Substitutions in a minibinder against a DUF4411 family protein

Target, a DUF4411 family protein: MTALVSYSIDTSSIIHARRRAYPPDIFPSLWDRIEGLIQEHTLVATEEVLHELERQDDEIYRWASRQTEMFIPIDREIQPIVSGILLQHPNLIDVRRNRSGADPFVIALAIHRGSTVVTQEVPTNHPSRPHIPDVCAAVSIPCINILQLIREQGWSI

Starting minibinder: MLYIEIVRKPNGYYVARVRDDDGNERIFAFNSTDDDEESLEKALEFIMDFMDSDSLEYTLREER

Predicted structure:
């Protein structure tokens, strides 16, 4: 008997997947399966991801808005976890790297749900400039990319 | 009493560094919306409620 695995995905991974790696016009069955995970509440994202998509990409924002079960609001349970992450890793939200302010919320959601973070980011291995994978390692949260998600689900596309 | 330093980031977030009278420190982040005054007011109310405080002093600056 294995526990169900769930996922918290970041903004850049959604954009990268839809615009570059797995465009839905070429990979429609993949996106059907991804939407299935969303409908099952297996793949979720912090509401902050939706806010960032709205600013970055109109077409992807329209798709994301249709995934009404995907986005988890920030509340009294999530904010303390974000606070702890920011206290230990304040540079995670450093805008000089032109990165999402949603990153600590992505990780906090995964901590709260006991889930895996899905990100295309690679670790920096520099504490002064952490990326999502660096922080996930520090807080013992599994961190995978989209190809690894596809492999974990056993999908052939 | 809470002492709060708030920076509005160019990516649309407030980052609040909070100290209380005992020297405890926390950092919060809130999305700023089109109504910045309402967003800030709600963030401060959340912090006061979360930290169980009835008073605060804060500063706000913009970051480029």
């Amino acid at each position: 008997m294995t526990a169900l695995v769930s996922y918290s995905i970041d903004t850049s991974s959604i954009i990268h997947a839809r615009r570059r790696a797995y465009p839905p016009d070429i990979f429609p069955s993949l996106w059907d399966r991804i939407e299935g995970l969303i409908q099952e509440h297996t793949l979720v994202a912090t509401e902050e991801v939706l806010h960032e998509l709205e600013r970055q990409d109109d077409e992807i924002y329209r798709w994301a808005s249709r995934q009404t079960e995907m986005f988890i609001p920030i509340d009294r349970e999530i904010q303390p976890i974000v606070s702890g992450i920011l206290l230990q890793h304040p540079n995670l939200i450093d805008v000089r790297r032109n990165r999402s302010g949603a990153d600590p919320f992505v990780i906090a959601l995964a901590i709260h749900r006991g889930s895996t973070v899905v990100t295309q980011e690679v670790p920096t291995n520099h504490p002064s400039r952490p990326h999502i994978p660096d922080v996930c390692a520090a807080v013992s949260i599994p961190c995978i990319n989209i190809l690894q998600l596809i492999r974990e689900q056993g999908w052939s596309i | 009493m809470l002492y709060i330093e708030i920076v509005r980031k160019p990516n649309g977030y407030y980052v609040a560094r909070v100290r209380d009278d005992d020297g405890n420190e926390r950092i919060f982040a809130f999305n700023s919306t089109d109504d910045d005054e309402e967003s800030l007011e709600k963030a401060l109310e959340f912090i006061m409620d979360f930290m169980d405080s009835d008073s605060l002093e804060y500063t706000l600056r913009e970051e480029r």

All structures and binding effects described here came from computation, and none was measured in an experiment.

Round 1. The starting design served as the first reference, and F50->T, in the binder's helix, produced a predicted loss against it. F50 had rested on target P80, whereas the threonine variant could not be placed on the target with confidence. A proline ring offers a nonpolar surface that suits an aromatic partner, and the short, partly polar threonine probably could not cover it. F50 stayed.

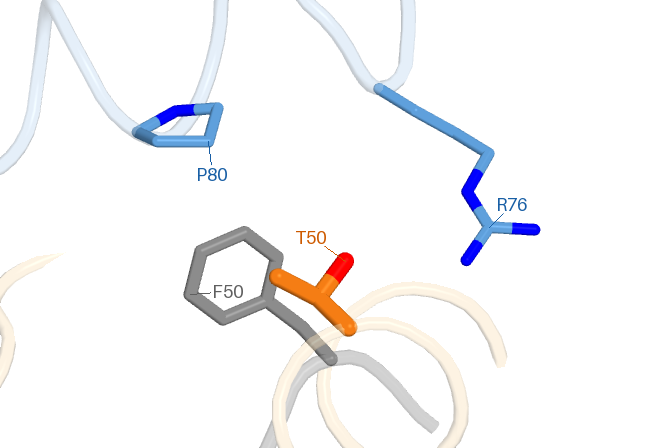
Binder F50->T is shown near target R76 and P80, with the old side chain in gray, the new one in orange and target residues in blue. Dashes in these pictures mark polar contacts in a single prediction; only those that persist from model to model count as bonds in the text.

Round 2. R26->H, I27->V and A29->S in the binder's third strand were combined with F46->W in its helix, and predicted affinity was lower. In the reference, R26 grazed target S83, while I27 made a backbone hydrogen bond to S83 and packed against L86 and L87. Binder A29 lay against target F105, and F46 against Q79. The variant had no reliable pose. A hydroxyl beside F105 or a bulkier ring beside Q79 might have been unwelcome, but no substitution could be blamed individually, and all were dropped.

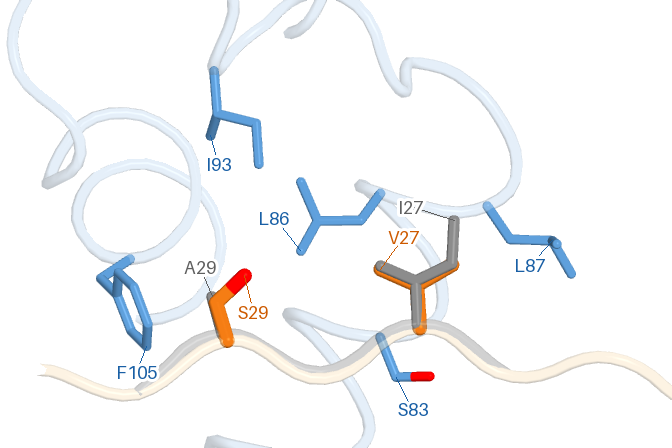
Binder I27->V and A29->S are shown with target S83, L86, L87, I93 and F105, with the variant laid onto the earlier design's pose.

Round 3. L56->Y, in the binder's fourth strand, left predicted affinity about the same. Neither leucine nor tyrosine made lasting contact with the target, so the added ring and hydroxyl apparently had no partner there. The reference kept L56.

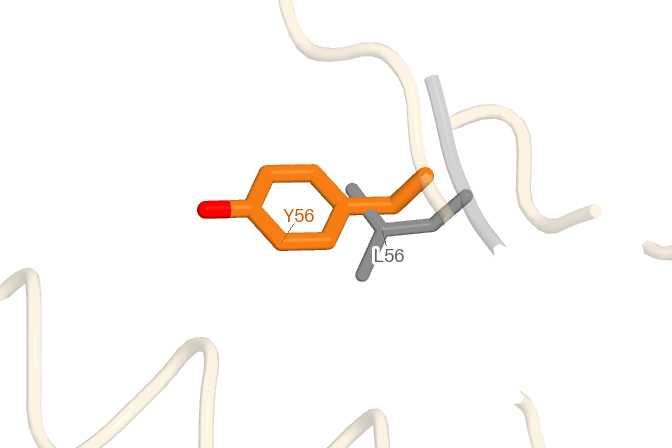
Binder L56->Y is shown, with no target residue close enough to be drawn.

Round 4. With R17->N in the binder's second strand, the predicted effect was neutral. Neither side chain engaged the target steadily. Elsewhere, binder Y13 gained packing against target I93 and F28 against S83, while E25 lost its contact with L87. The positive charge at position 17 seemed dispensable, but removing it brought no advantage, and R17 remained.

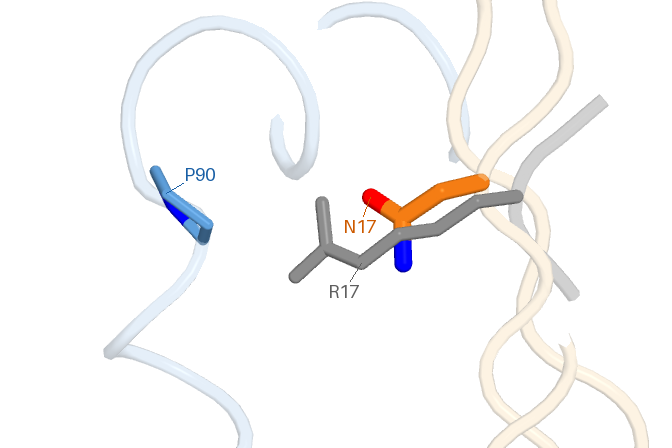
Binder R17->N is shown near target P90.

Round 5. The variant carrying D49->S in the binder's helix performed much like the reference in silico. D49 had formed a salt bridge with R76 in a target loop, which the shorter, uncharged serine only brushed. Binder E25 and I27 also lost their packing against target L87. The salt bridge therefore appeared to contribute little, as can happen when water competes for both charges. The substitution was not kept.

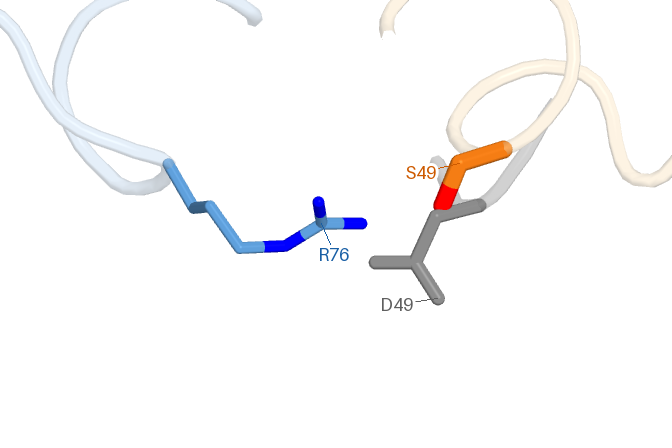
Binder D49->S is shown beside target R76.

Round 6. M51->E, also in the binder's helix, gave a predicted gain. Neither methionine nor glutamate held a steady contact with the target, but new packing appeared elsewhere: binder R26 against target S83, F28 against Q79, and F50 against R76. This suggested an indirect effect, perhaps a shift in how the helix and neighboring strand sat on the target. The variant became the reference.

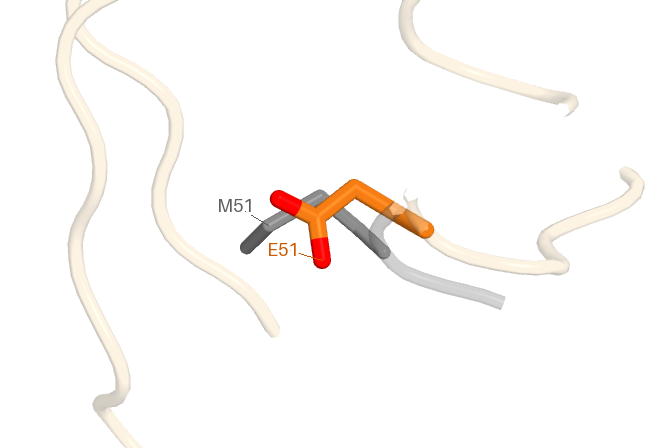
Binder M51->E is shown, with no target residue near enough to appear.

Round 7. P10->E, in the loop between the binder's first two strands, made no real difference to predicted affinity. Proline had packed against target V95, while glutamate gave up that contact and only skimmed R96. The opposite charges formed no salt bridge, and this loop seemed to tolerate the exchange. P10 was retained.

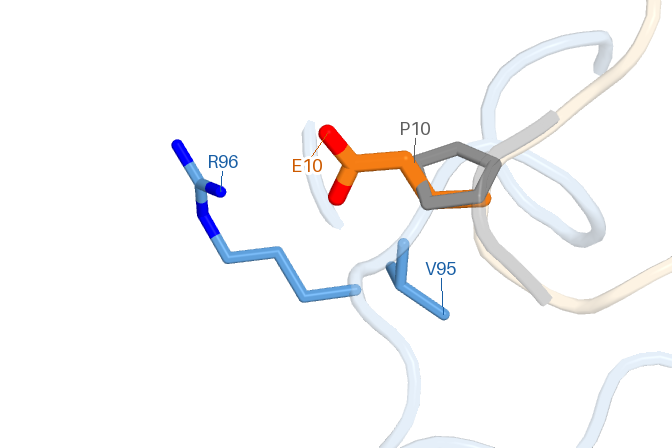
Binder P10->E is shown with target V95 and R96.

Round 8. F30->L, in the binder's third strand, yielded a poorer predicted binder. F30 had made only glancing contact with target Q79, yet the leucine variant had no dependable placement on the target. So light a contact did not explain the loss. An effect on the binder's own structure was possible but unproven, and the substitution was discarded.

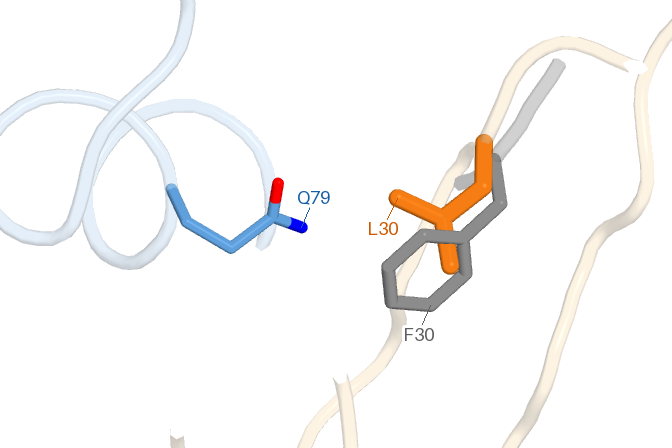
Binder F30->L is shown near target Q79.

Round 9. N31->R, the next position along that strand, brought a large predicted gain. Asparagine had hydrogen-bonded to target E48. Arginine formed a salt bridge with E48 and both hydrogen-bonded to and packed against H51 on the same target helix. Its length and positive charge plausibly suited this site, since an arginine can pair with a carboxylate while lying along a histidine ring. This design became the reference.

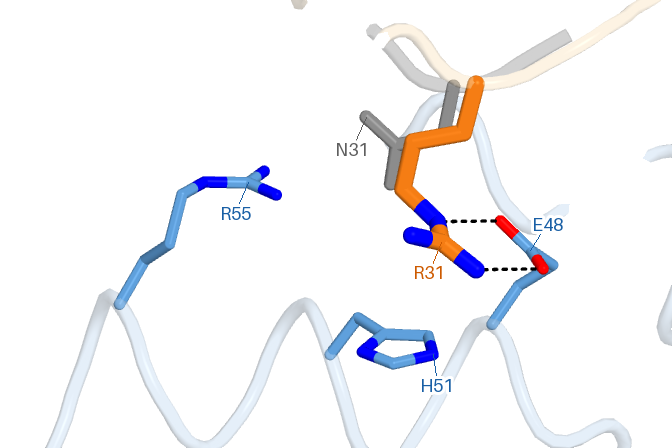
Binder N31->R is shown with target E48, H51 and R55.

Round 10. K9->H, R17->H, R26->H and R31->M were made together across the binder's first three strands, and the variant underperformed by a wide margin in silico. Before the change, K9 lightly touched target I93, R17 lightly touched L87, R26 packed against S83, and R31 engaged E48 and H51. Afterward, no trustworthy pose emerged. Methionine could not reproduce the salt bridge or hydrogen bond of R31, which made it a reasonable suspect. However, every substitution removed a positive charge, and their effects could not be separated. None was carried forward.

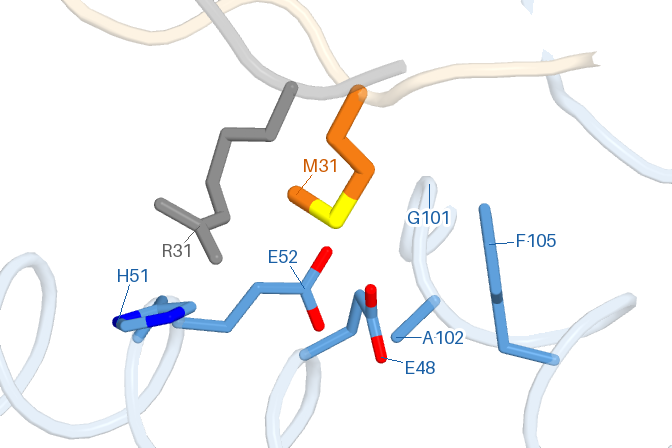
Binder R31->M is shown with target E48, H51, E52, G101, A102 and F105.

Round 11. After A29->L in the binder's third strand, predicted affinity was essentially unchanged. Alanine had packed against target F105, and leucine reached L86 and P104 as well. Meanwhile, binder Y13 and V15 both lost their packing against target I93. The hydrophobic patch accommodated the larger side chain, but the new contacts may simply have offset those lost nearby. A29 stayed.

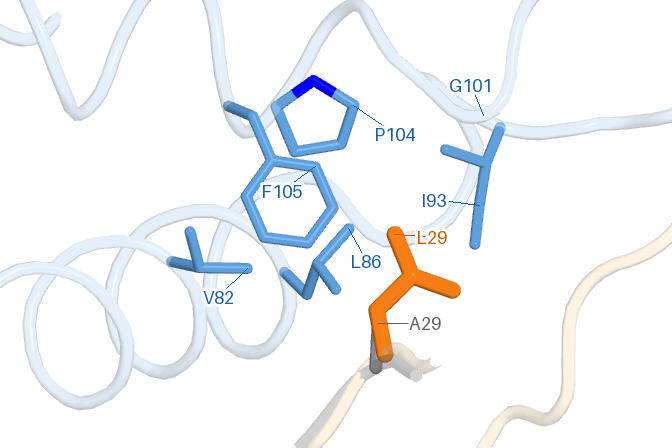
Binder A29->L is shown among target V82, L86, I93, G101, P104 and F105.

Round 12. The predicted effect of F30->R, in the same strand, was negative. Phenylalanine had grazed target Q79, and arginine grazed I74 instead, finding no charged partner. Binder F50 gained a backbone hydrogen bond to target R76 and packing against Q79, while Y13 lost contact with I93. These mixed shifts offered no clear explanation, and the reference kept F30.

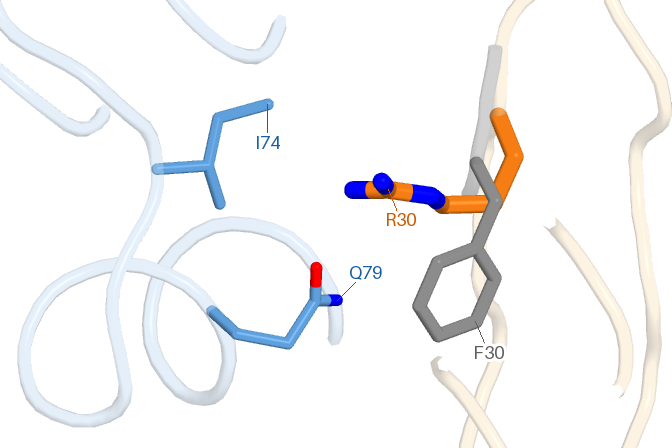
Binder F30->R is shown near target I74 and Q79.

Round 13. F28->L, also in the third strand, lowered predicted affinity. Both side chains packed against target Q79, so the contact itself survived. The flat aromatic ring may have covered the glutamine more fully than leucine could, or better supported the binder's fold. F28 was retained.

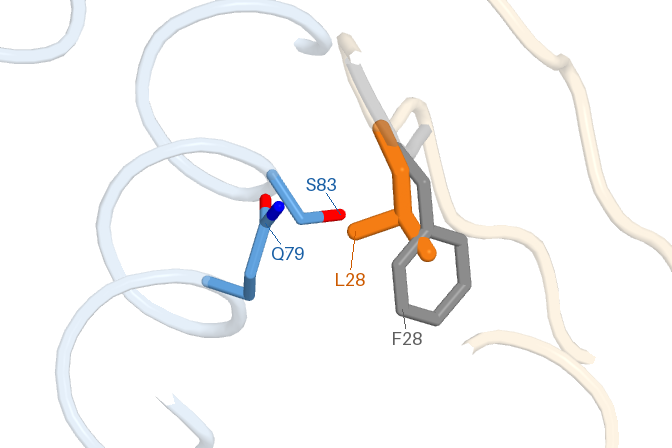
Binder F28->L is shown with target Q79 and S83.

Round 14. With F50->W in the helix, the design was a poorer predicted binder. Phenylalanine had packed against target P80, and tryptophan lay against both P80 and R76, so a broader contact did not mean a better fit. Together with the threonine result in round 1, this suggested a site matched to the size and shape of phenylalanine. F50 again stayed.

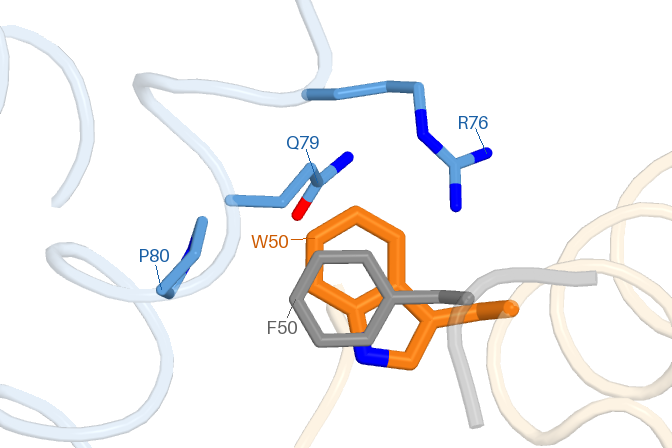
Binder F50->W is shown with target R76, Q79 and P80.

Round 15. P10->R in the binder's loop, R26->T and I27->A in its third strand, and F46->Y in its helix together raised predicted affinity. R10 packed against target V95 as proline had. T26 only brushed S83 and L87, where R26 had packed against S83. A27 preserved both the backbone hydrogen bond to S83 and the packing against L86 and L87, so these did not require a large side chain. F46 had rested on target R76 and Q79, whereas Y46 packed against Q79 and added a hydrogen bond to it, a natural pairing of hydroxyl and amide. Elsewhere, binder A29 gained contact with target L86, F50 with Q79 and E63 with V95, while Y13 lost I93. No substitution could be credited alone, and all four entered the new reference.

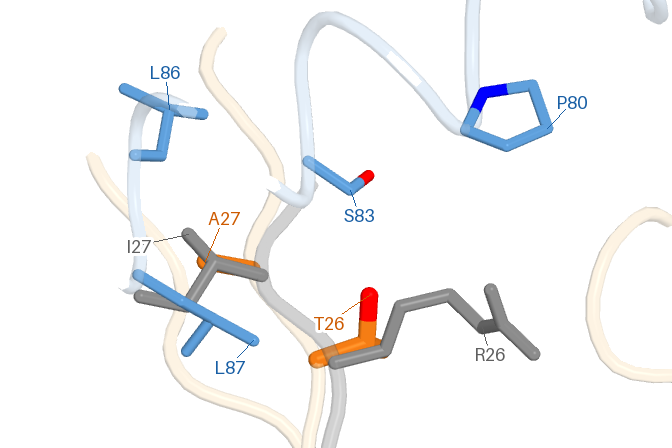
Binder I27->A and R26->T are shown with target P80, S83, L86 and L87.

Round 16. F30->R was made again in the third strand, and the variant outperformed the reference in silico. Neither residue at position 30 contacted the target steadily, and neighboring R31 lost its salt bridge with target E48 and its hydrogen bond to H51. The contacts thus did not account for the gain. The same substitution had caused a predicted loss in round 12, so its effect seemed to depend on the background introduced in round 15. The variant became the reference.

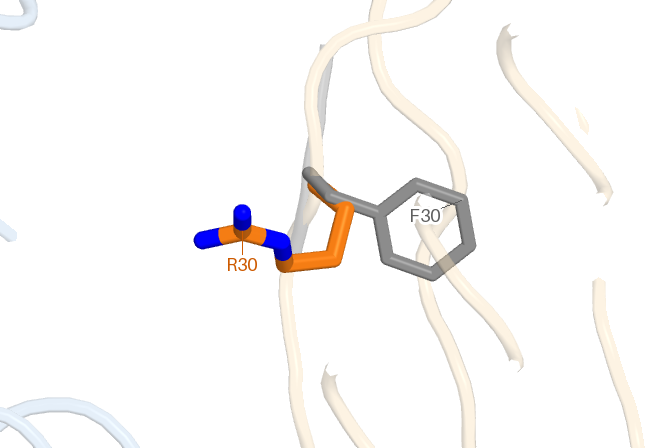
Binder F30->R is shown, with no target residue within drawing range.

Round 17. R17->K and T26->R in the binder's strands, combined with Y46->F and F50->Y in its helix, resulted in a predicted loss. K17 lacked the faint contacts R17 had made with target L86, L87 and P90, while R26 brushed S83 and L87 just as threonine had. F46 lost the hydrogen bond to target Q79 and only grazed that residue. Y50 still packed against R76 and Q79 and made a backbone hydrogen bond to R76, but it no longer covered P80. Binder E25 gained packing against target L87, and A27 a backbone hydrogen bond to Q79. Weaker engagement at positions 46 and 50 was a plausible cause, though neither change was isolated. The reference stood.

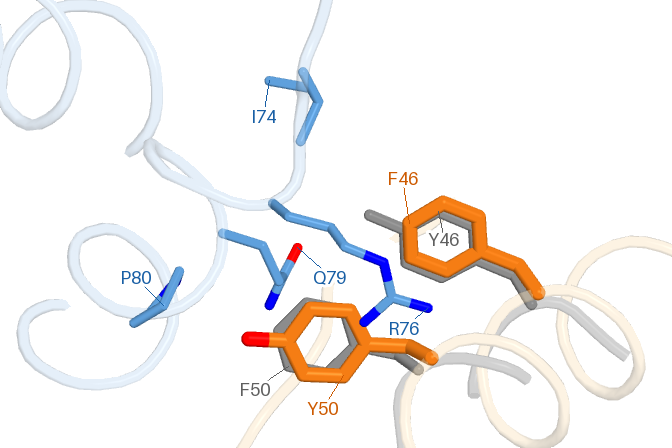
Binder F50->Y and Y46->F are shown with target I74, R76, Q79 and P80.

The best design overall came from round 16 and carried P10->R, R26->T, I27->A, F30->R, N31->R, F46->Y and M51->E. It had a confidently modelled interface and was a far better predicted binder than the starting design.

Final minibinder: MLYIEIVRKRNGYYVARVRDDDGNETAFARRSTDDDEESLEKALEYIMDFEDSDSLEYTLREER

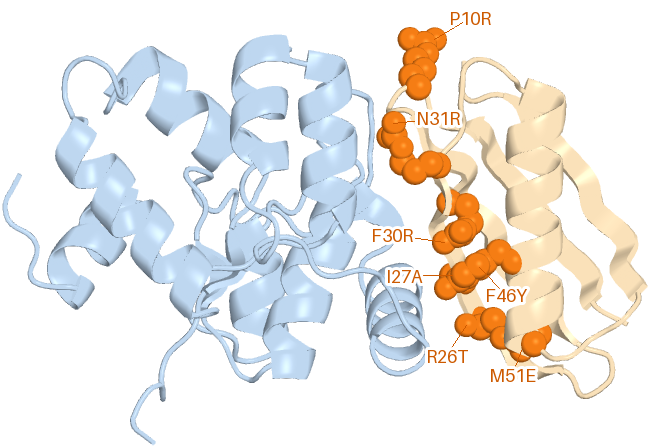
The whole final complex is shown with the target in pale blue, the binder in pale orange and the side chains that differ from the start as orange spheres.

Against this target, the predictions favored aromatic binder side chains around target R76, Q79 and P80: phenylalanine at positions 28 and 50 and, on evidence from combined substitutions only, a hydrogen-bonding tyrosine at 46. They also favored a strand held to target S83 through the backbone of position 27, with nonpolar residues at 27 and 29 facing L86, L87 and F105. Alanine sufficed at both. In the final model, binder Y13 hydrogen-bonded to target E48 and packed against G101 and F105, V15 met I93, and N11 made a backbone hydrogen bond to R55, although these positions were never varied. Binder R10, N11 and E63 gathered around target V95, with E63 close to the like charge of D94.

Arginine at binder position 31, facing target E48 and H51, gave the largest predicted gain, though its polar contacts did not persist in the final model. Glutamate at 51 helped without steady target contact, as did arginine at 30, but only in the later background. The salt bridge from binder D49 to target R76 appeared optional. The predictions argued against threonine or tryptophan at 50, against leucine at 28 or 30, and against removing the positive charges at 9, 17, 26 and 31 all at once. They also gave no reason to add bulk merely to touch more of the target.